Fitting a minibinder to a glucose-specific IIA component

Let's begin with a phenylalanine, an aromatic ring on a loop of our target, with methionines and histidines sharing the site. The target is the PTS system glucose-specific IIA component from Breznakia, and our binder is a helical protein of 64 residues. Every structure and binding effect here is computed rather than measured, and may be mistaken.

Target sequence: MLFKRSQKNEIYAPVDGIYVKQELINDPTYATTIMGVGCGVRPANNIVKSPVDGEIMMVFPTGHAVGLKRKDGVEILIHIGIDTVNLQGKGFTTLVKQGDKVNVGAELVRFDQEIIKQNDLDPTVIVIFTNTNGHEITLHNESESITTRDVIADVK

Starting binder: SEEELVARVRGLIEYFAKKYGVEVDEKQRSFLDFLGRLAVRALEKVEDEDEEELVERIFLALFR

Computed backbone of the complex, before any changes:
Amino acid sequence: MLFKRSQKNEIYAPVDGIYVKQELINDPTYATTIMGVGCGVRPANNIVKSPVDGEIMMVFPTGHAVGLKRKDGVEILIHIGIDTVNLQGKGFTTLVKQGDKVNVGAELVRFDQEIIKQNDLDPTVIVIFTNTNGHEITLHNESESITTRDVIADVK
Amino acid sequence: SEEELVARVRGLIEYFAKKYGVEVDEKQRSFLDFLGRLAVRALEKVEDEDEEELVERIFLALFR
Repeated sequence: MLFKRSQKNEIYAPVDGIYVKQELINDPTYATTIMGVGCGVRPANNIVKSPVDGEIMMVFPTGHAVGLKRKDGVEILIHIGIDTVNLQGKGFTTLVKQGDKVNVGAELVRFDQEIIKQNDLDPTVIVIFTNTNGHEITLHNESESITTRDVIADVK
Repeated sequence: SEEELVARVRGLIEYFAKKYGVEVDEKQRSFLDFLGRLAVRALEKVEDEDEEELVERIFLALFR
């Protein structure tokens, strides 16, 4: 029986929903790898959870973006929706602050995707590995339907 | 030279914050530090990109 206590190489989905390949993200900058490799999730619910054990490096004041850093130095950006800064925080509740330590599954931001949709905005949650710190990131989710219990990447 | 790139990127971020009406205070410092490091890493991976254009693209992606 394999025990993984010391292995923290798995990166989980940040929200339940439908996996979106990076190149299909409806934003010309996020759809490239210029900021890092990544993917999206078209959300099925309203709570973004930590994909990693790590530390909160930043929380954008409107709540639409959160940065995380793993112990191995890998940095991850979670960006909730596209153009959602325009909502000026409406529909977003941040549950963490800079410096907080979190485990996989910790609740980070509650967002109201109906408010996002009512304003004709795309609610896709974007995950970008903004600093790989010399590690290899393997995206391996080709499944359409995922939950926060599913692994979407491995760090080697 | 890396110090010079970091300084130029910081200056560009401050310039774009002013241009786009983004308040820069202690509450946003961690965000601007994150953005700066991200932009430096992106610029280090490309040789022929205009620094100003690339930093602006990344800035706007995070503010959208």

That ring is the target's Phe60, and the binder meets it with its second helix and the tail after its third. Each round modifies the parent sequence, our best design so far.

Round 1. We swap leucine 54 to serine, alanine 61 to valine and phenylalanine 63 to tyrosine. The takeaway is that predicted binding deteriorates. In helix three, Ser54 gives up most of leucine's packing on target Ile34, plausibly a cost, while Val61 adds target Met35. In the tail, Tyr63 stays on target Phe60.

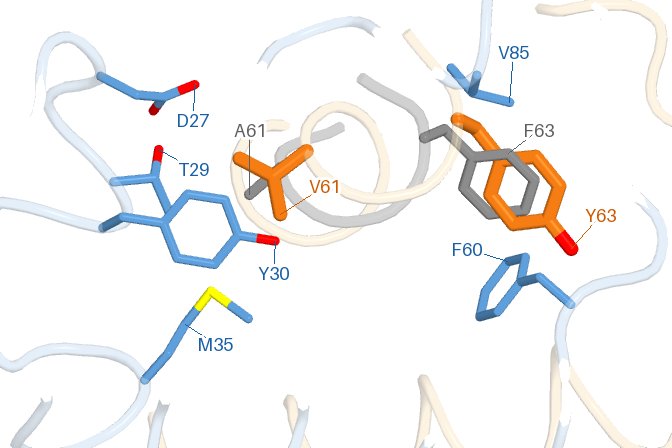
Alanine 61 to valine and phenylalanine 63 to tyrosine near target Tyr30, Met35 and Phe60, with old side chains gray, new ones orange and target residues blue. Only one of the repeated predictions is pictured each time, with dashes for its possible hydrogen bonds; some don't hold up in repeat predictions, and the text doesn't count them.

Round 2. Arginine 57 to glutamate and arginine 64 to proline may render the binder less potent than its parent. Glu57, in helix three, gains a hydrogen bond to target Thr29. Terminal Pro64 rests on target Val85 but surrenders arginine's salt bridge to Asp27 and backbone bonds to Asp83 and Thr84, perhaps a poor trade.

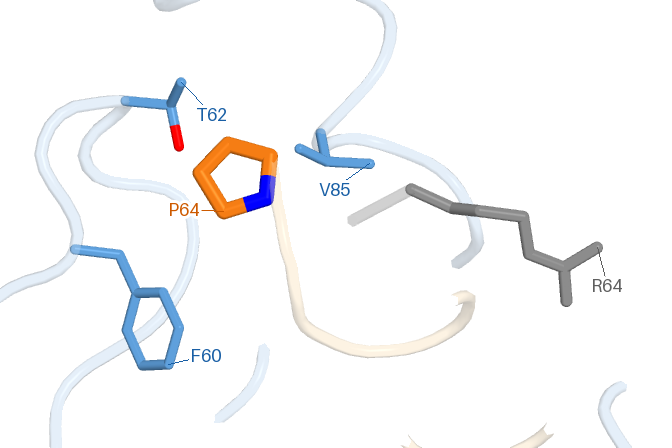
Arginine 64 to proline near target Phe60 and Val85, with the old binder overlaid on the new pose.

Round 3. With phenylalanine 31 to valine, alanine 61 to glutamine and phenylalanine 63 to leucine, we probably have the weaker binder. Gln61 hydrogen-bonds to target Asp27. Val31, in helix two, and Leu63 both still touch target Phe60, though smaller side chains may cover it less well.

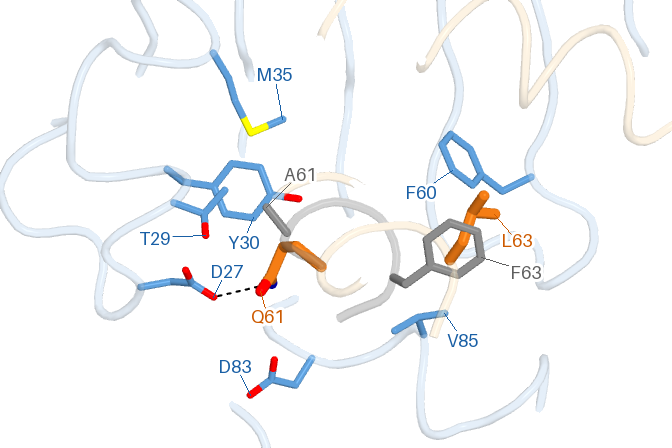
Alanine 61 to glutamine and phenylalanine 63 to leucine near target Asp27, Tyr30 and Phe60.

Round 4. Alanine 61 to asparagine with phenylalanine 63 to aspartate appears detrimental to predicted binding. Asn61 trades packing on target Thr29 and Tyr30 for a hydrogen bond to Thr29. Asp63 leaves target Phe60, and a carboxylate is presumably a poor substitute for a ring there.

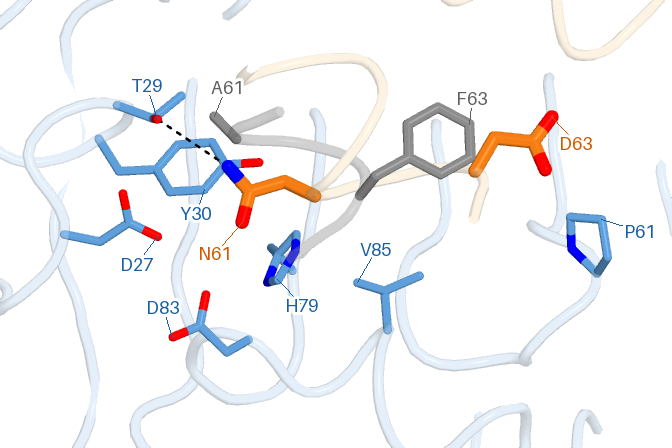
Alanine 61 to asparagine and phenylalanine 63 to aspartate near target Thr29, Tyr30 and Val85.

Round 5. For alanine 61 to glutamine and leucine 62 to histidine, the message is that computed binding deteriorates sharply. Gln61 bonds to target Asp27 and Asp83. At the end of helix three, His62 bonds to target Tyr30 but abandons Met35 and Leu77, suggesting that a polar ring suits this greasy patch badly.

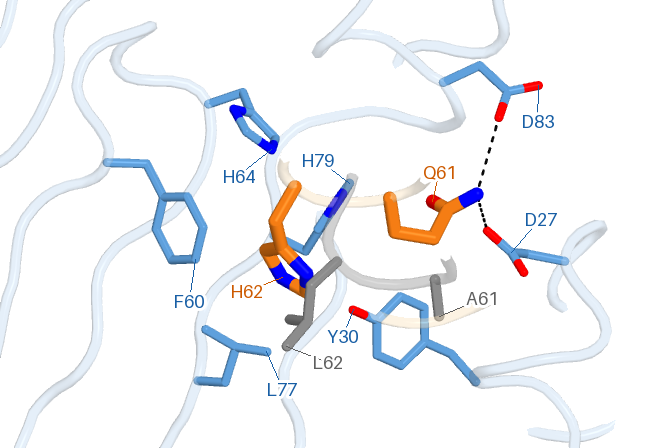
Alanine 61 to glutamine and leucine 62 to histidine near target Asp27, Tyr30, Leu77 and Asp83.

Round 6. Lysine 45 to arginine, alanine 61 to arginine and leucine 62 to phenylalanine may make the binder more potent, by prediction. In helix two, where lysine had no lasting partner, Arg45 bonds to the target backbone at Ile34, Met35 and Thr130. Arg61 forms a salt bridge with target Asp27, and Phe62 nestles against the target's Phe60, Ala65, Leu77 and His79. We can't divide the credit, and all three enter the new parent sequence.

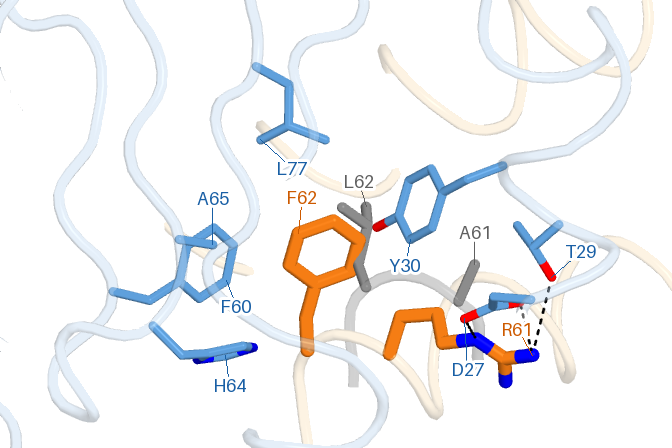
Alanine 61 to arginine and leucine 62 to phenylalanine near target Asp27, Phe60, Ala65 and Leu77.

Round 7. Against that parent, leucine 54 to methionine with phenylalanine 62 to histidine is probably a much weaker binder. Met54 keeps target Ile34. His62 bonds to target Tyr30 while losing Ala65, Leu77 and His79, so it is the likelier cause.

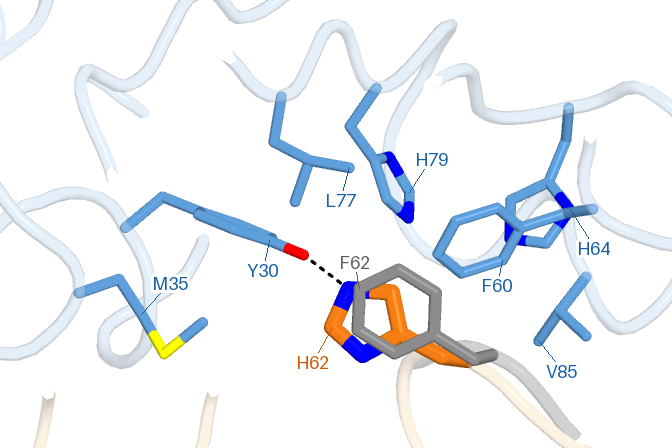
Phenylalanine 62 to histidine near target Tyr30, Phe60, Leu77 and His79.

Round 8. Arginine 41 to asparagine, alanine 42 to glutamate and arginine 61 to lysine appear severely detrimental in the model. No reliable pose emerges, so we can only consider the old contacts. In helix two, Arg41 paired with target Glu75, which neutral asparagine cannot do by charge, and Ala42 lay against target Ile34, an unpromising neighbor for glutamate.

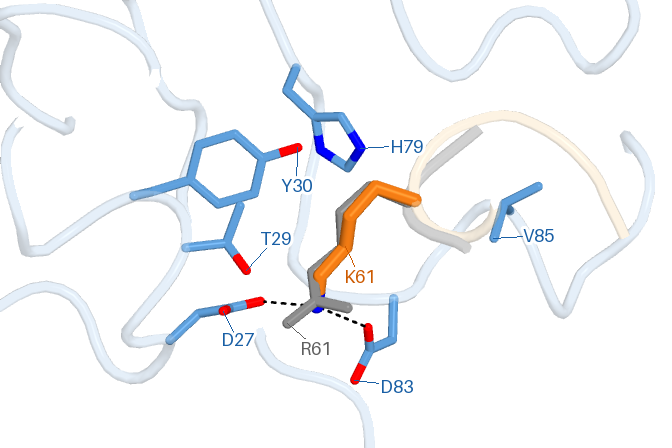
Arginine 61 to lysine near target Asp27, Thr29 and Tyr30.

Round 9. The verdict on phenylalanine 62 to valine and phenylalanine 63 to tryptophan is that predicted binding holds about steady. Little Val62 retains target Leu77, while bulky Trp63 spans target Phe60 and Val85, possibly compensating. We keep the parent.

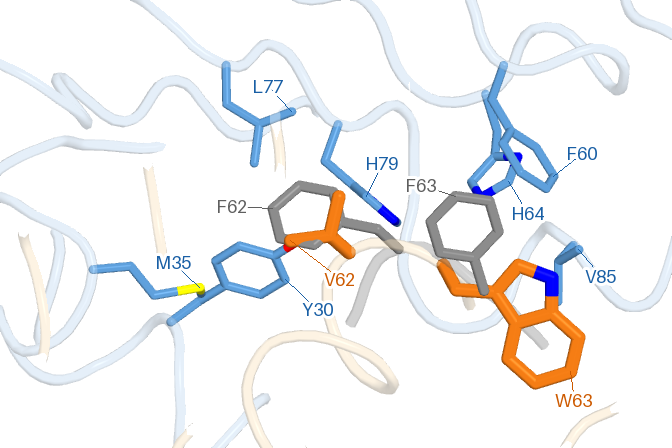
Phenylalanine 62 to valine and phenylalanine 63 to tryptophan near target Phe60, Leu77 and Val85, with the old binder overlaid on the new pose.

Round 10. Phenylalanine 31 to tyrosine, arginine 37 to lysine and arginine 61 to alanine are expected to leave the binder far less potent. Tyr31 keeps the same partners, and Arg37, in helix two, was hardly engaged. Ala61 forfeits the salt bridge to target Asp27, our best explanation.

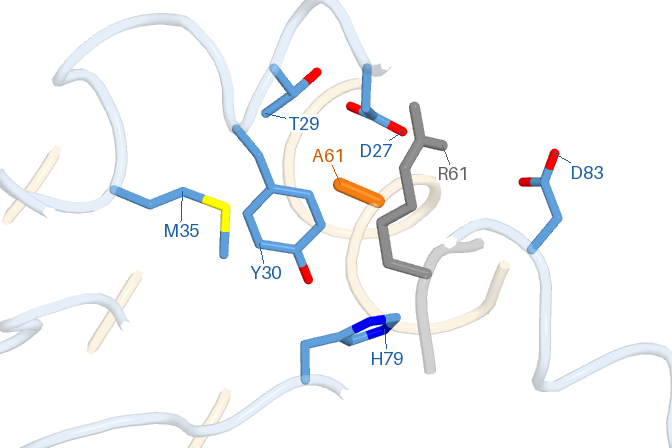
Arginine 61 to alanine near target Asp27, Thr29 and Tyr30.

Round 11. The variant with arginine 45 to glutamate, arginine 57 to isoleucine and arginine 61 to isoleucine is probably much weaker than its parent. The pose moves. Glu45 cannot donate hydrogen bonds to the target backbone, and the isoleucines lose the polar links to target Thr29 and Asp27.

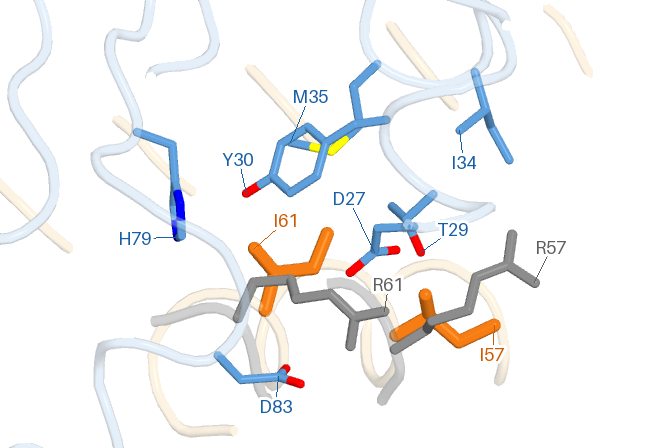
Arginine 57 to isoleucine and arginine 61 to isoleucine near target Asp27, Thr29 and Met35.

Round 12. Arginine 41 to valine, arginine 45 to glutamine and leucine 54 to tryptophan look harmful to computed binding. Trp54 extends from target Ile34 to Met35. But Val41 loses target Glu75 and Gln45 finds no stable partner, so arginine's reach and charge seem to matter here.

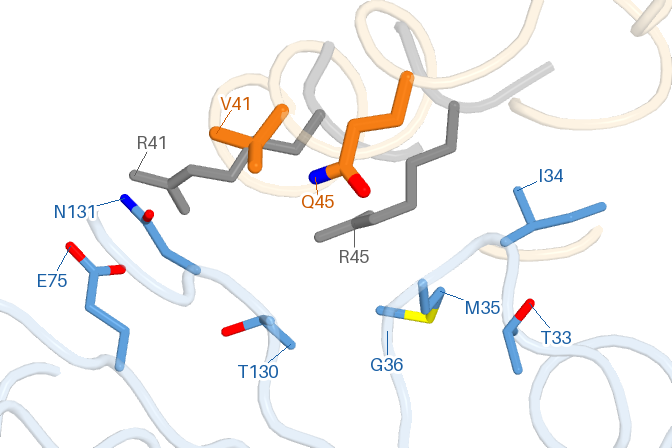
Arginine 41 to valine and arginine 45 to glutamine near target Met35, Glu75 and Thr130.

Round 13. For arginine 57 to lysine and phenylalanine 62 to tyrosine, the upshot is a steep fall in predicted binding. Lys57 drops the bond to target Thr29. Tyr62 bonds to target Tyr30 and loses Leu77, just as histidine does, hinting that even an added hydroxyl is unwelcome.

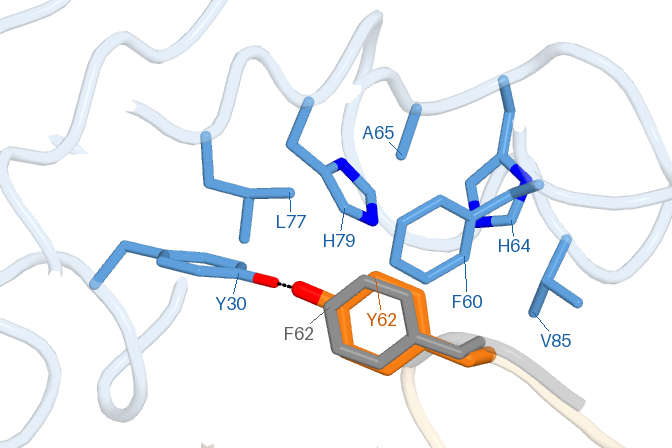
Phenylalanine 62 to tyrosine near target Tyr30, Phe60 and Leu77.

Round 14. Phenylalanine 34 to leucine, alanine 42 to isoleucine and arginine 64 to isoleucine may render the binder far less potent. Leu34, in helix two, keeps target Met58 but loses Phe60, and residue 64 stays peripheral. Ile42 adds target Met35, yet its bulk may disturb binder Arg45, which loses bonds to the target backbone.

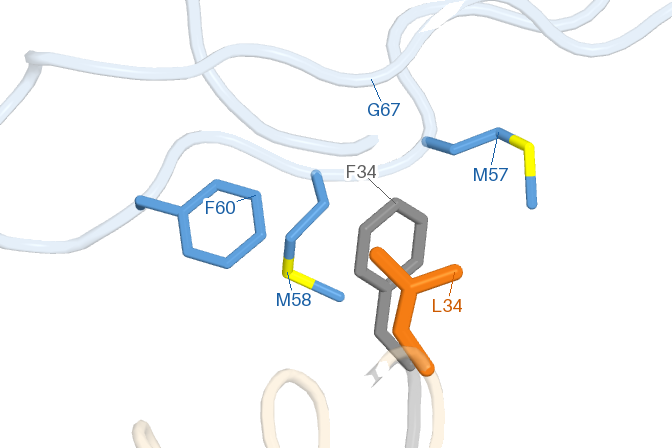
Phenylalanine 34 to leucine near target Met58 and Phe60.

Round 15. With phenylalanine 31 to tyrosine, arginine 57 to glutamate and arginine 64 to proline, we probably have the stronger binder. Tyr31 preserves packing on target Met58, Phe60 and Pro61, Glu57 only grazes Thr29, and Pro64 settles on Gln88. These contacts hardly explain the gain. But unlike in round 2, Arg64 has no salt bridge to lose, which may make replacing it cheaper. All three swaps carry forward.

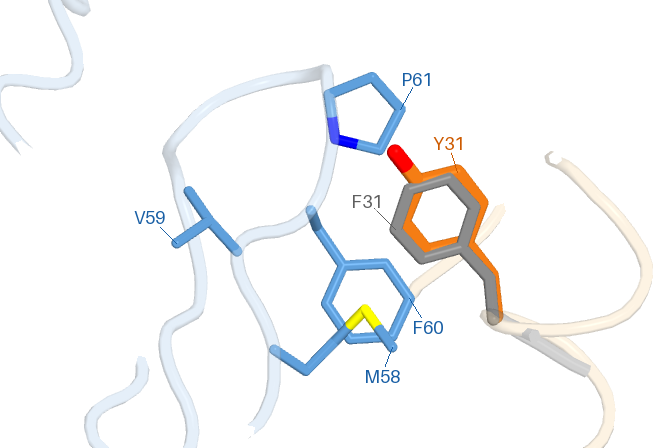
Phenylalanine 31 to tyrosine near target Met58, Phe60 and Pro61.

Round 16. Phenylalanine 34 to glutamate, leucine 35 to valine and phenylalanine 62 to histidine appear unfavorable for predicted binding. Val35, in helix two, stays on target Phe60. Glu34 puts a charge against target Met58 and Phe60, and His62 again loses Ala65, Leu77 and His79; either could be costly.

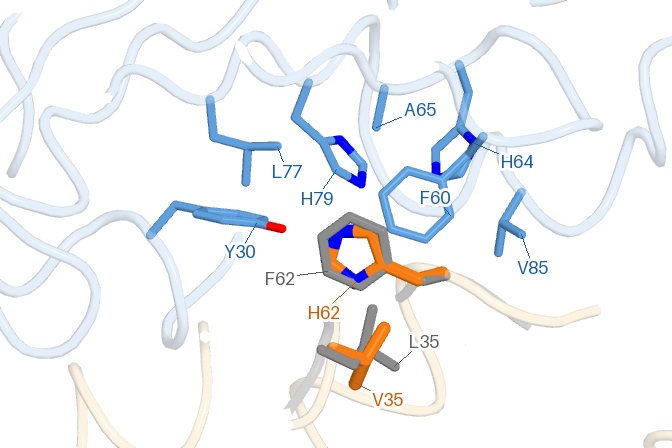
Leucine 35 to valine and phenylalanine 62 to histidine near target Phe60, Ala65 and Leu77.

Round 17. The takeaway for serine 30 to proline and leucine 35 to valine is that predicted binding improves. In helix two, Pro30 just brushes target Met58, as serine did, and Val35 keeps target Phe60. The contacts don't reveal why this helps, but both swaps stay.

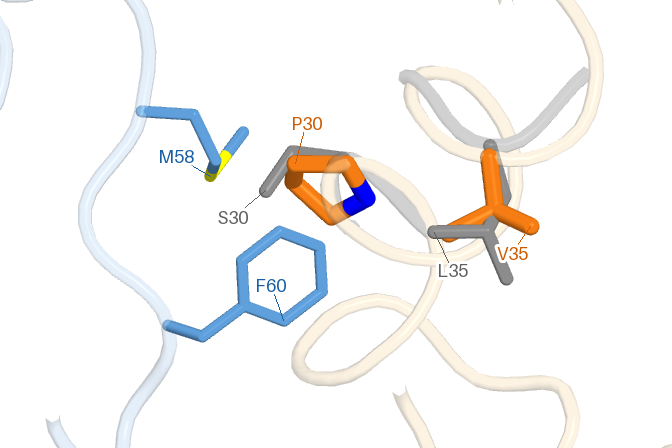
Serine 30 to proline and leucine 35 to valine near target Met58 and Phe60.

That design is our overall best, combining rounds 6, 15 and 17, and it is predicted to bind far better than the start.

Final binder: SEEELVARVRGLIEYFAKKYGVEVDEKQRPYLDFVGRLAVRALERVEDEDEEELVEEIFLRFFP

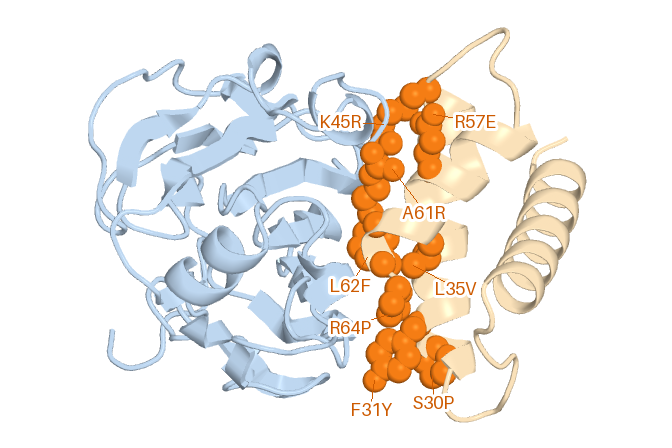
The final complex, with the target pale blue, the binder pale orange and side chains that differ from the start as orange spheres.

So what does this target want? Remembering that swaps always came in groups, the predictions favor a hydrophobic center. The binder's aromatic residues 31 and 34, with Val35, cover target Phe60, while Phe62 also reaches Ala65 and Leu77. Binder Leu38, Ala42, Leu54 and Ile58 supply nonpolar packing around target Ile34 and Met35.

At the edges, they favor arginines: binder 41 for target Glu75, 45 for the backbone at Ile34, Met35 and Thr130, and 61 for Asp27. They argue against removing those arginines, shrinking or charging residue 34, or putting histidine or tyrosine at 62, where a new hydrogen bond seems poor payment for lost packing.